An aspartate on a strand of the target, a hotdog fold thioesterase from Natronoglycomyces albus, places a negative charge beside a largely nonpolar helical surface. A 65-residue minibinder was modelled against this site. All structures and outcomes below were computed, and none was measured in an assay.

Target sequence: MSAGALGKWMGIDAIRADSTGSEARMPVEGNTQPYGLLHGGATAALCETVGSVSAMLHAGPGKIAVGVDLNITHHRPVMDGYIVAKATAAHLGRTSAVYEIVVTTEEEGKRVATARLSCTIMPDPTA

Starting binder sequence: SSMYDWVMENYGKASVSEILAAYFGVRRYAEENDDSSKDARQAVEALEDLLAERGFYLRFKFANQ

Predicted starting complex, target first:
């Protein structure tokens, strides 16, 4: 049984992940605003995804990581192809994790956005 | 029973971190061995469904499919 359709629209393929970082790619197609440019909100969701995957792996069994702050600066419009987000841990603590994220175009490596995700780590309320 | 059902049974109550670890493990194995079998696809699909239930929307494309 698949979950809701909302999340599957984005086509995020997480290439690799561990607690220190993650890398994922996302198509521009299907994630554009009406003028054909990649929607900034889609880029932000990609950043939150790569950061949150690593944060969850850092949190480990019995805990969850919850995003509390995402800062993103958009540098370059993109009209086609794929973008790649790479999260790298800036801080890995018992109650918090912070990831810096760089987004580039897949084909040429041009910087699309720069982001930082801060997460708080808490006991899993469903455990 | 199917591989999908096996994963749902064995990981349905697992933590998000455990499901993520299993997911990347299965994907890595499939990629390294060029394994696009019915079982590999069902395992990935089930783990992606479990992750989606927990708010993680990830998608793997098998090679040559």
């Amino acid at each position: 049984m698949s979950a809701g359709a909302l999340g599957k629209w984005m086509g995020i393929d997480a290439i690799r992940a561990d607690s220190t970082g993650s890398e994922a790619r996302m198509p521009v197609e299907g994630n554009t605003q009406p003028y054909g440019l990649l929607h900034g909100g889609a880029t932000a969701a990609l950043c939150e995804t790569v950061g949150s995957v690593s944060a969850m792996l850092h949190a480990g069994p019995g805990k969850i990581a919850v995003g509390v702050d995402l800062n993103i600066t958009h540098h370059r419009p993109v009209m086609d192809g794929y973008i790649v987000a790479k999260a790298t841990a800036a801080h890995l603590g018992r109650t918090s994790a912070v990831y810096e994220i760089v987004v580039t175009t897949e084909e040429e490596g041009k910087r699309v956005a720069t982001a930082r995700l801060s997460c708080t780590i808490m006991p899993d309320p469903t455990a | 029973s199917s591989m999908y059902d096996w994963v749902m049974e064995n990981y349905g109550k697992a933590s998000v971190s455990e499901i993520l670890a299993a997911y990347f493990g299965v994907r890595r194995y499939a990629e390294e061995n060029d394994d696009s079998s019915k079982d590999a696809r069902q395992a990935v699909e089930a783990l992606e469904d479990l992750l989606a239930e927990r708010g993680f929307y990830l998608r793997f494309k098998f090679a040559n499919q």

At the outset, the binder's second helix laid Leu20 against target Val53, Met56 and Leu57, and Phe24 against target Ala14, Arg16, Ala17 and Val53. Its Arg27 formed a salt bridge with the target's aspartate, Asp13, while a loop supplied Phe56 through Arg59. Each variant was built from, and compared with, the best design so far, called the incumbent.

The first variant combined S17H and L58Q. Of the two designs, the incumbent was predicted to be much the better binder. Binder Ser17 had rested on target Gly60, and binder Leu58 on target Ala14. The variant could not be placed reliably, so crowding by histidine and the loss of a nonpolar contact both remained possible causes.

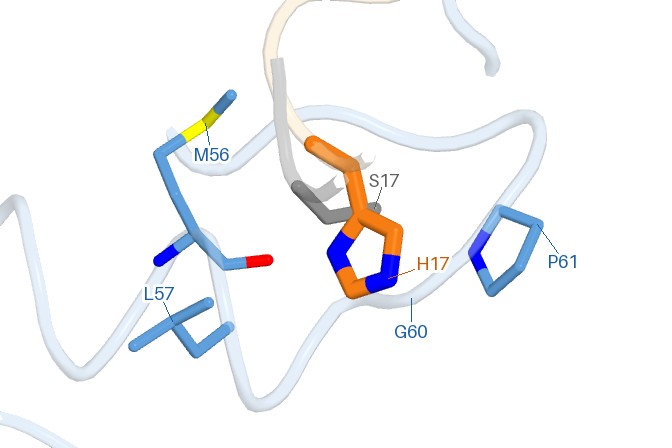
S17H near target Met56, Leu57, Gly60 and Pro61, with the old side chain gray, the new one orange and target residues blue. Each close-up shows one of several predicted models, with close polar atoms joined by dashes; a bond that most other predictions lack is treated as absent in the text.

F24Y with R59F greatly destabilized the modelled complex, leaving no dependable pose. Tyrosine added a hydroxyl to a ring packed against target Ala14, Ala17 and Val53, where it may have lacked a partner. Binder Arg59, whose backbone had bonded to target Ile12, lost its charge in the same step.

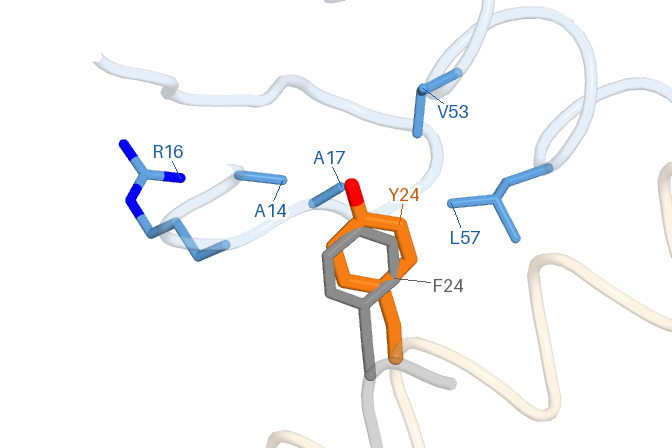
F24Y near target Ala14, Arg16, Ala17 and Val53.

The variant carrying F24L, F56A, Y57F and F60Q was predicted to associate far less readily than the incumbent. Its position was uncertain, but two well-packed binder rings had shrunk together, including Phe56, which had covered target Ser52, Val53 and Met56. Lost nonpolar surface was a plausible cause.

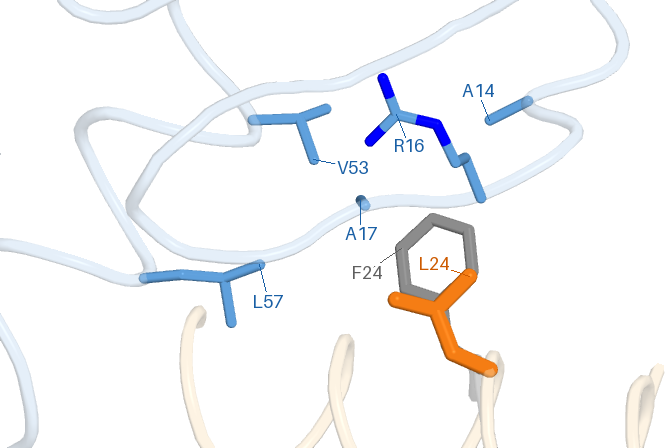
F24L, overlaid on the earlier pose, near target Ala14, Ala17 and Val53.

With V16T and Y57F, predicted affinity rose above the incumbent's. Binder Thr16 still touched target Met56, and binder Phe57 still lay on target Gly7, a contact needing no hydroxyl. Binder Ser17 and Arg27 gained packing on target Met56 and Ile15, respectively, suggesting a closer fit. Both mutations were carried forward.

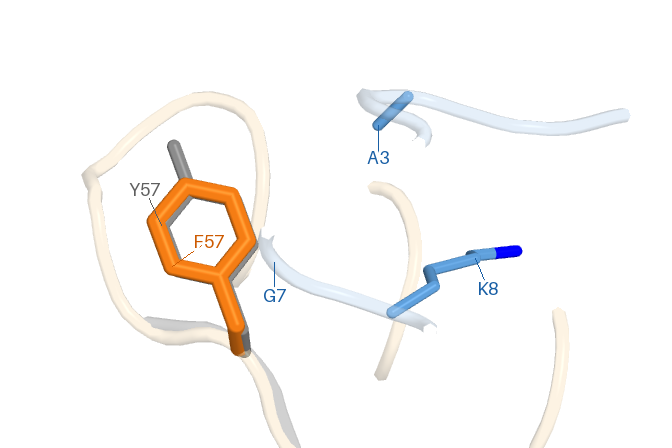
Y57F near target Ala3, Gly7 and Lys8.

Next came S17E, R27Y, E45D and L58H, and the comparison strongly favored the incumbent as the predicted binder. No trustworthy pose emerged. Binder Ser17 had hydrogen-bonded to the backbone of target Gly60, where glutamate might fit poorly, but the Arg27 salt bridge and the nonpolar Leu58 had also been removed.

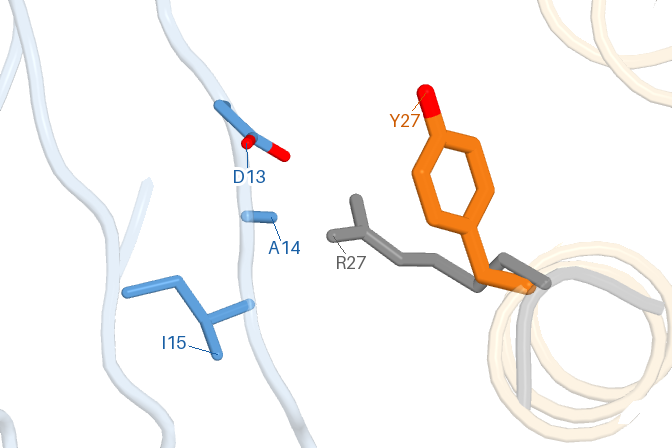
R27Y, overlaid on the earlier pose, near target Asp13, Ala14 and Ile15.

F60L with K61F destabilized the computed complex. Both original binder residues had only grazed target Asp13, and neither replacement made a lasting contact. Losing a positive charge near the aspartate may have mattered, although such faint contacts explained little.

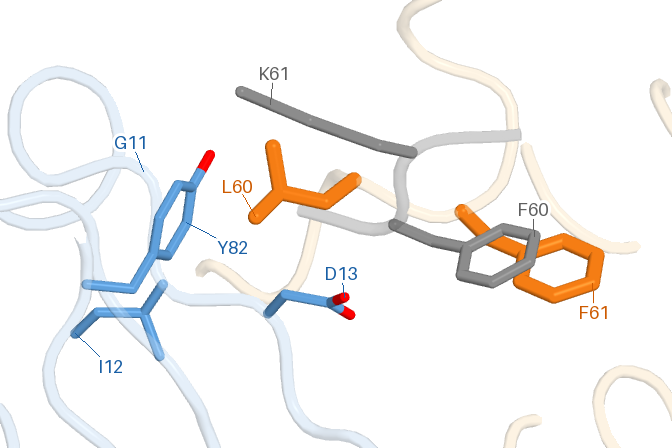
F60L and K61F near target Gly11, Ile12, Asp13 and Tyr82.

The L20F and F57Y variant was expected to associate much less readily. Binder Tyr57 reached target Ala3 and Gly4 as well as Gly7, but binder Phe20 lost target Leu57, and its helix lost packing on target Met56, Pro61 and Arg16. The rigid ring may have unseated the helix.

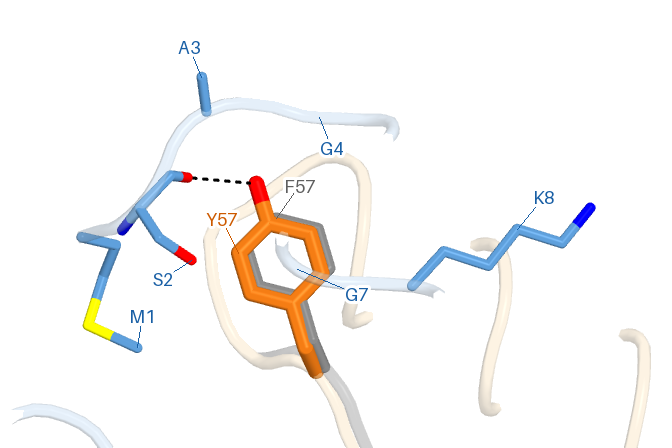
F57Y near target Ala3, Gly4, Gly7 and Lys8.

With F56L alone, affinity probably stayed level, according to the prediction. Leucine kept target Ser52 but gave up Val53 and Met56, and the binder's helix lost some packing too. The full reach of the ring therefore seemed dispensable here, though the incumbent retained Phe56.

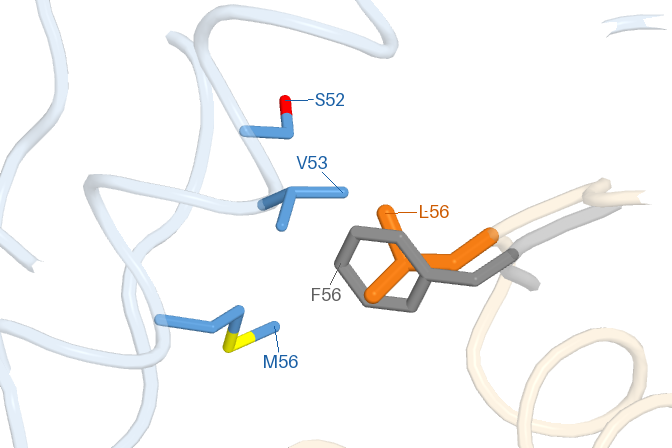
F56L near target Ser52, Val53 and Met56.

Between the incumbent and the R27N variant, the variant was by far the better predicted binder. Asparagine surrendered the salt bridge to target Asp13 and the hydrogen bond to target Ala14, which it now merely brushed. However, binder Tyr23 gained packing on target Ala14, and binder Phe57 on target Lys8. Binder Arg59 now bonded to the backbone of target Gly11 and was itself paired with Asp13. Removing one long arginine apparently let the other settle against the strand. This variant became the incumbent.

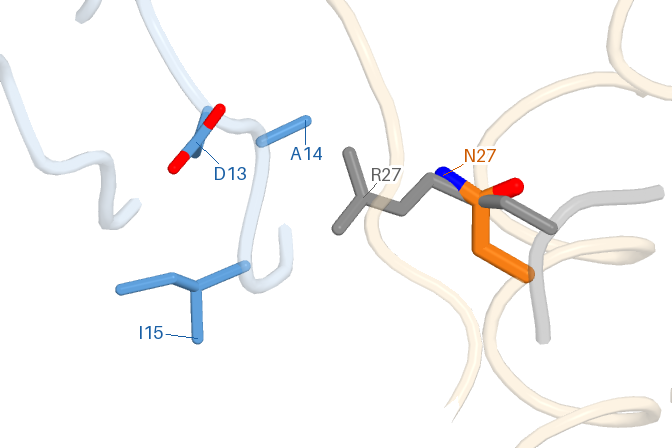
R27N near target Asp13, Ala14 and Ile15.

S17L with G55N severely destabilized the predicted complex, and no reliable pose remained. Leucine could not reproduce the serine's side-chain hydrogen bonding near target Gly60. Binder Gly55 had made no steady contact, but replacing it could have altered the loop's shape.

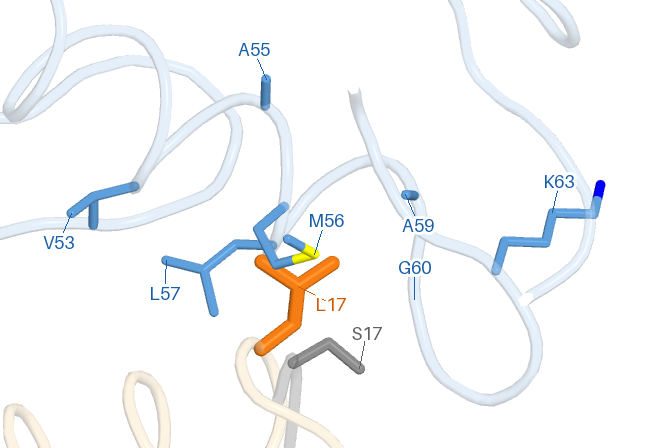
S17L, overlaid on the earlier pose, near target Met56, Leu57 and Gly60.

A variant with E18K, L20M, F56Y and R59N was modelled as associating less readily. Binder Met20 preserved the leucine's contacts, whereas Lys18 left target Pro61 and Tyr56 lost target Ser52 and Met56. Binder Asn59 kept the backbone bonds to target Ile12 and Ala14 but lost the Asp13 salt bridge. Any of these losses could have contributed.

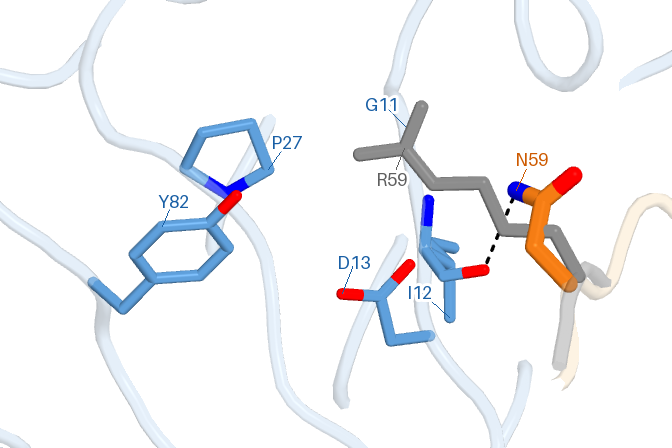
R59N near target Gly11, Ile12 and Asp13.

With S1M, S2T, N27I and E31Q, the expected affinity climbed above the incumbent's. The first two positions made no steady target contact. Binder Ile27 packed on target Ala14, which binder Leu58 released, and Gln31 hydrogen-bonded to the backbone of target Ile15. A compact hydrocarbon suits an alanine, and an amide can donate a bond that glutamate cannot, though neither was tested alone. All four mutations were kept.

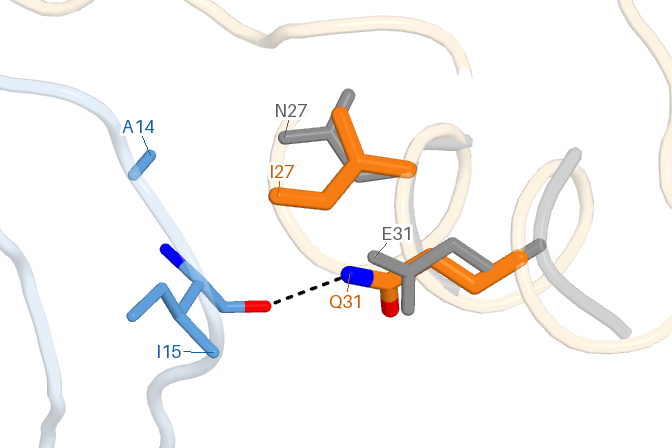
N27I and E31Q near target Ala14 and Ile15.

Against a variant bearing L20I, F56L, R59Y and F60I, the incumbent was the far stronger predicted binder. The variant found no convincing placement. Tyrosine could not supply the charge that binder Arg59 had offered target Asp13, and branched Ile20 may have fitted the target helix differently.

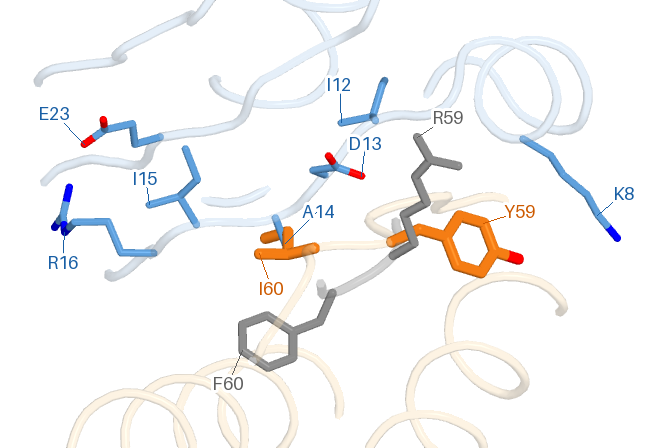
R59Y and F60I, overlaid on the earlier pose, near target Ile12, Asp13 and Ala14.

R28E with K38E left the modelled stability about unchanged, and neither was adopted. These binder positions had no steady target contact before or after, which probably explains why two charge reversals were tolerated.

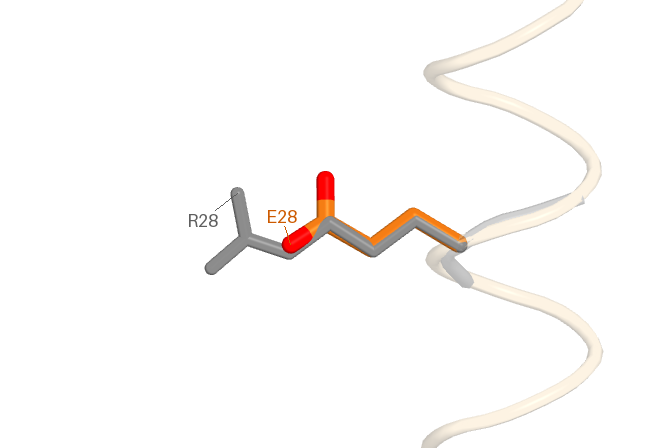
R28E, with no target residue close enough to draw.

The T2S, Q31E, K38E and F57Y variant was predicted to associate about as readily as the incumbent, which remained in place. Binder Glu31 lost the bond to target Ile15, while Tyr57 touched target Lys8 as well as Gly7. The effects may have been small or offsetting.

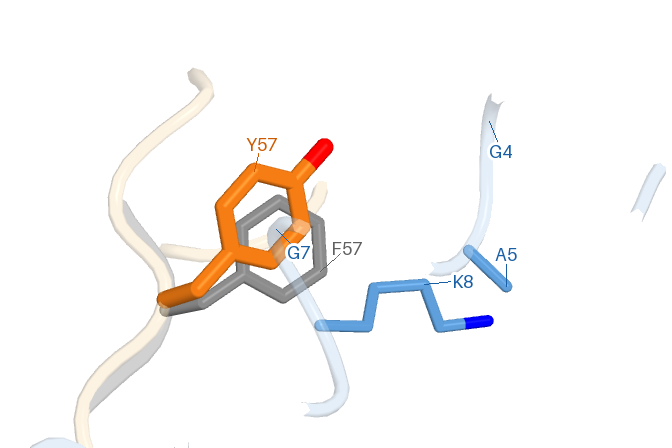
F57Y near target Gly4, Gly7 and Lys8.

With E18I, F24L, L58I and R59L, computed affinity sank far below the incumbent's. The pose was uncertain, so the cause could only be inferred. The binder had lost both the ring spanning target Ala14, Ala17 and Val53 and the charge facing target Asp13.

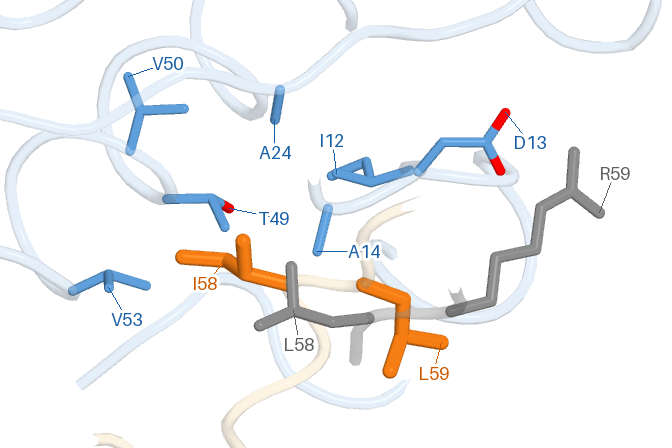
R59L and L58I, overlaid on the earlier pose, near target Ile12, Asp13 and Ala14.

F24N and R59S produced a variant that, of the two designs, was much the weaker predicted binder. Binder Asn24 bonded to the backbone of target Ala17 but abandoned Ala14, Arg16 and Val53. Binder Ser59 kept its backbone bonds and hydrogen-bonded to target Asp13. These polar contacts apparently could not replace broad packing and a salt bridge.

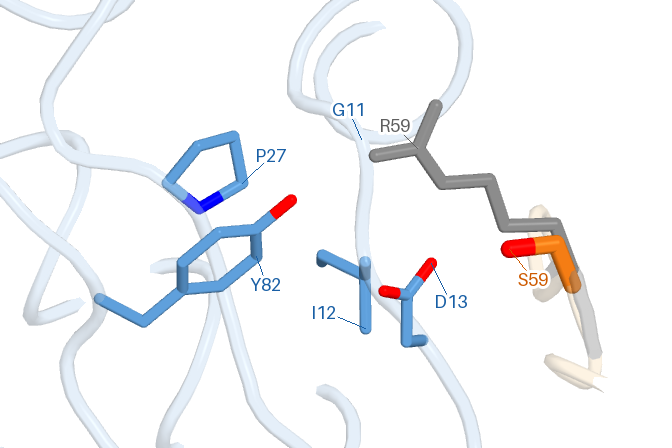
R59S near target Gly11, Ile12 and Asp13.

The best design overall carried S1M, S2T, V16T, R27I, E31Q and Y57F. Its interface was modelled with confidence, and it was predicted to bind far better than the start.

Final binder sequence: MTMYDWVMENYGKASTSEILAAYFGVIRYAQENDDSSKDARQAVEALEDLLAERGFFLRFKFANQ

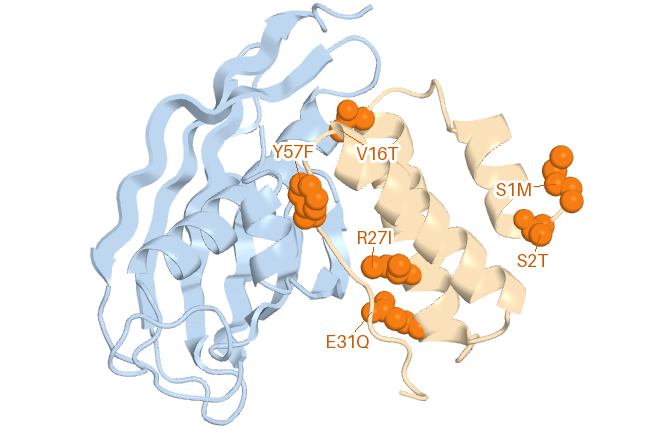
The final complex, with the target pale blue, the binder pale orange and side chains differing from the start as orange spheres.

The predictions favored a binder that covered the target's nonpolar surface and paired with its strand. Binder Leu20 lay on target Val53, Met56 and Leu57, Phe24 spanned the strand and helix, and small, polar Ser17 bonded to target Gly60. Binder Arg59 joined backbone pairing at target Ile12 and Ala14 with a salt bridge to Asp13. Every variant altering these four positions fared worse, although each also carried other mutations.

The clearest single lesson was at binder position 27, where the predictions preferred asparagine to arginine despite the lost salt bridge, and compact isoleucine also served. Position 56 accepted phenylalanine or leucine, position 57 suited an aromatic ring over target Gly7, and Gln31 offered a hydrogen bond that appeared optional. The changes to avoid, on this computed evidence, were bulk at position 17, a ring at 20, a smaller or more polar residue at 24, and loss of the positive charge at 59.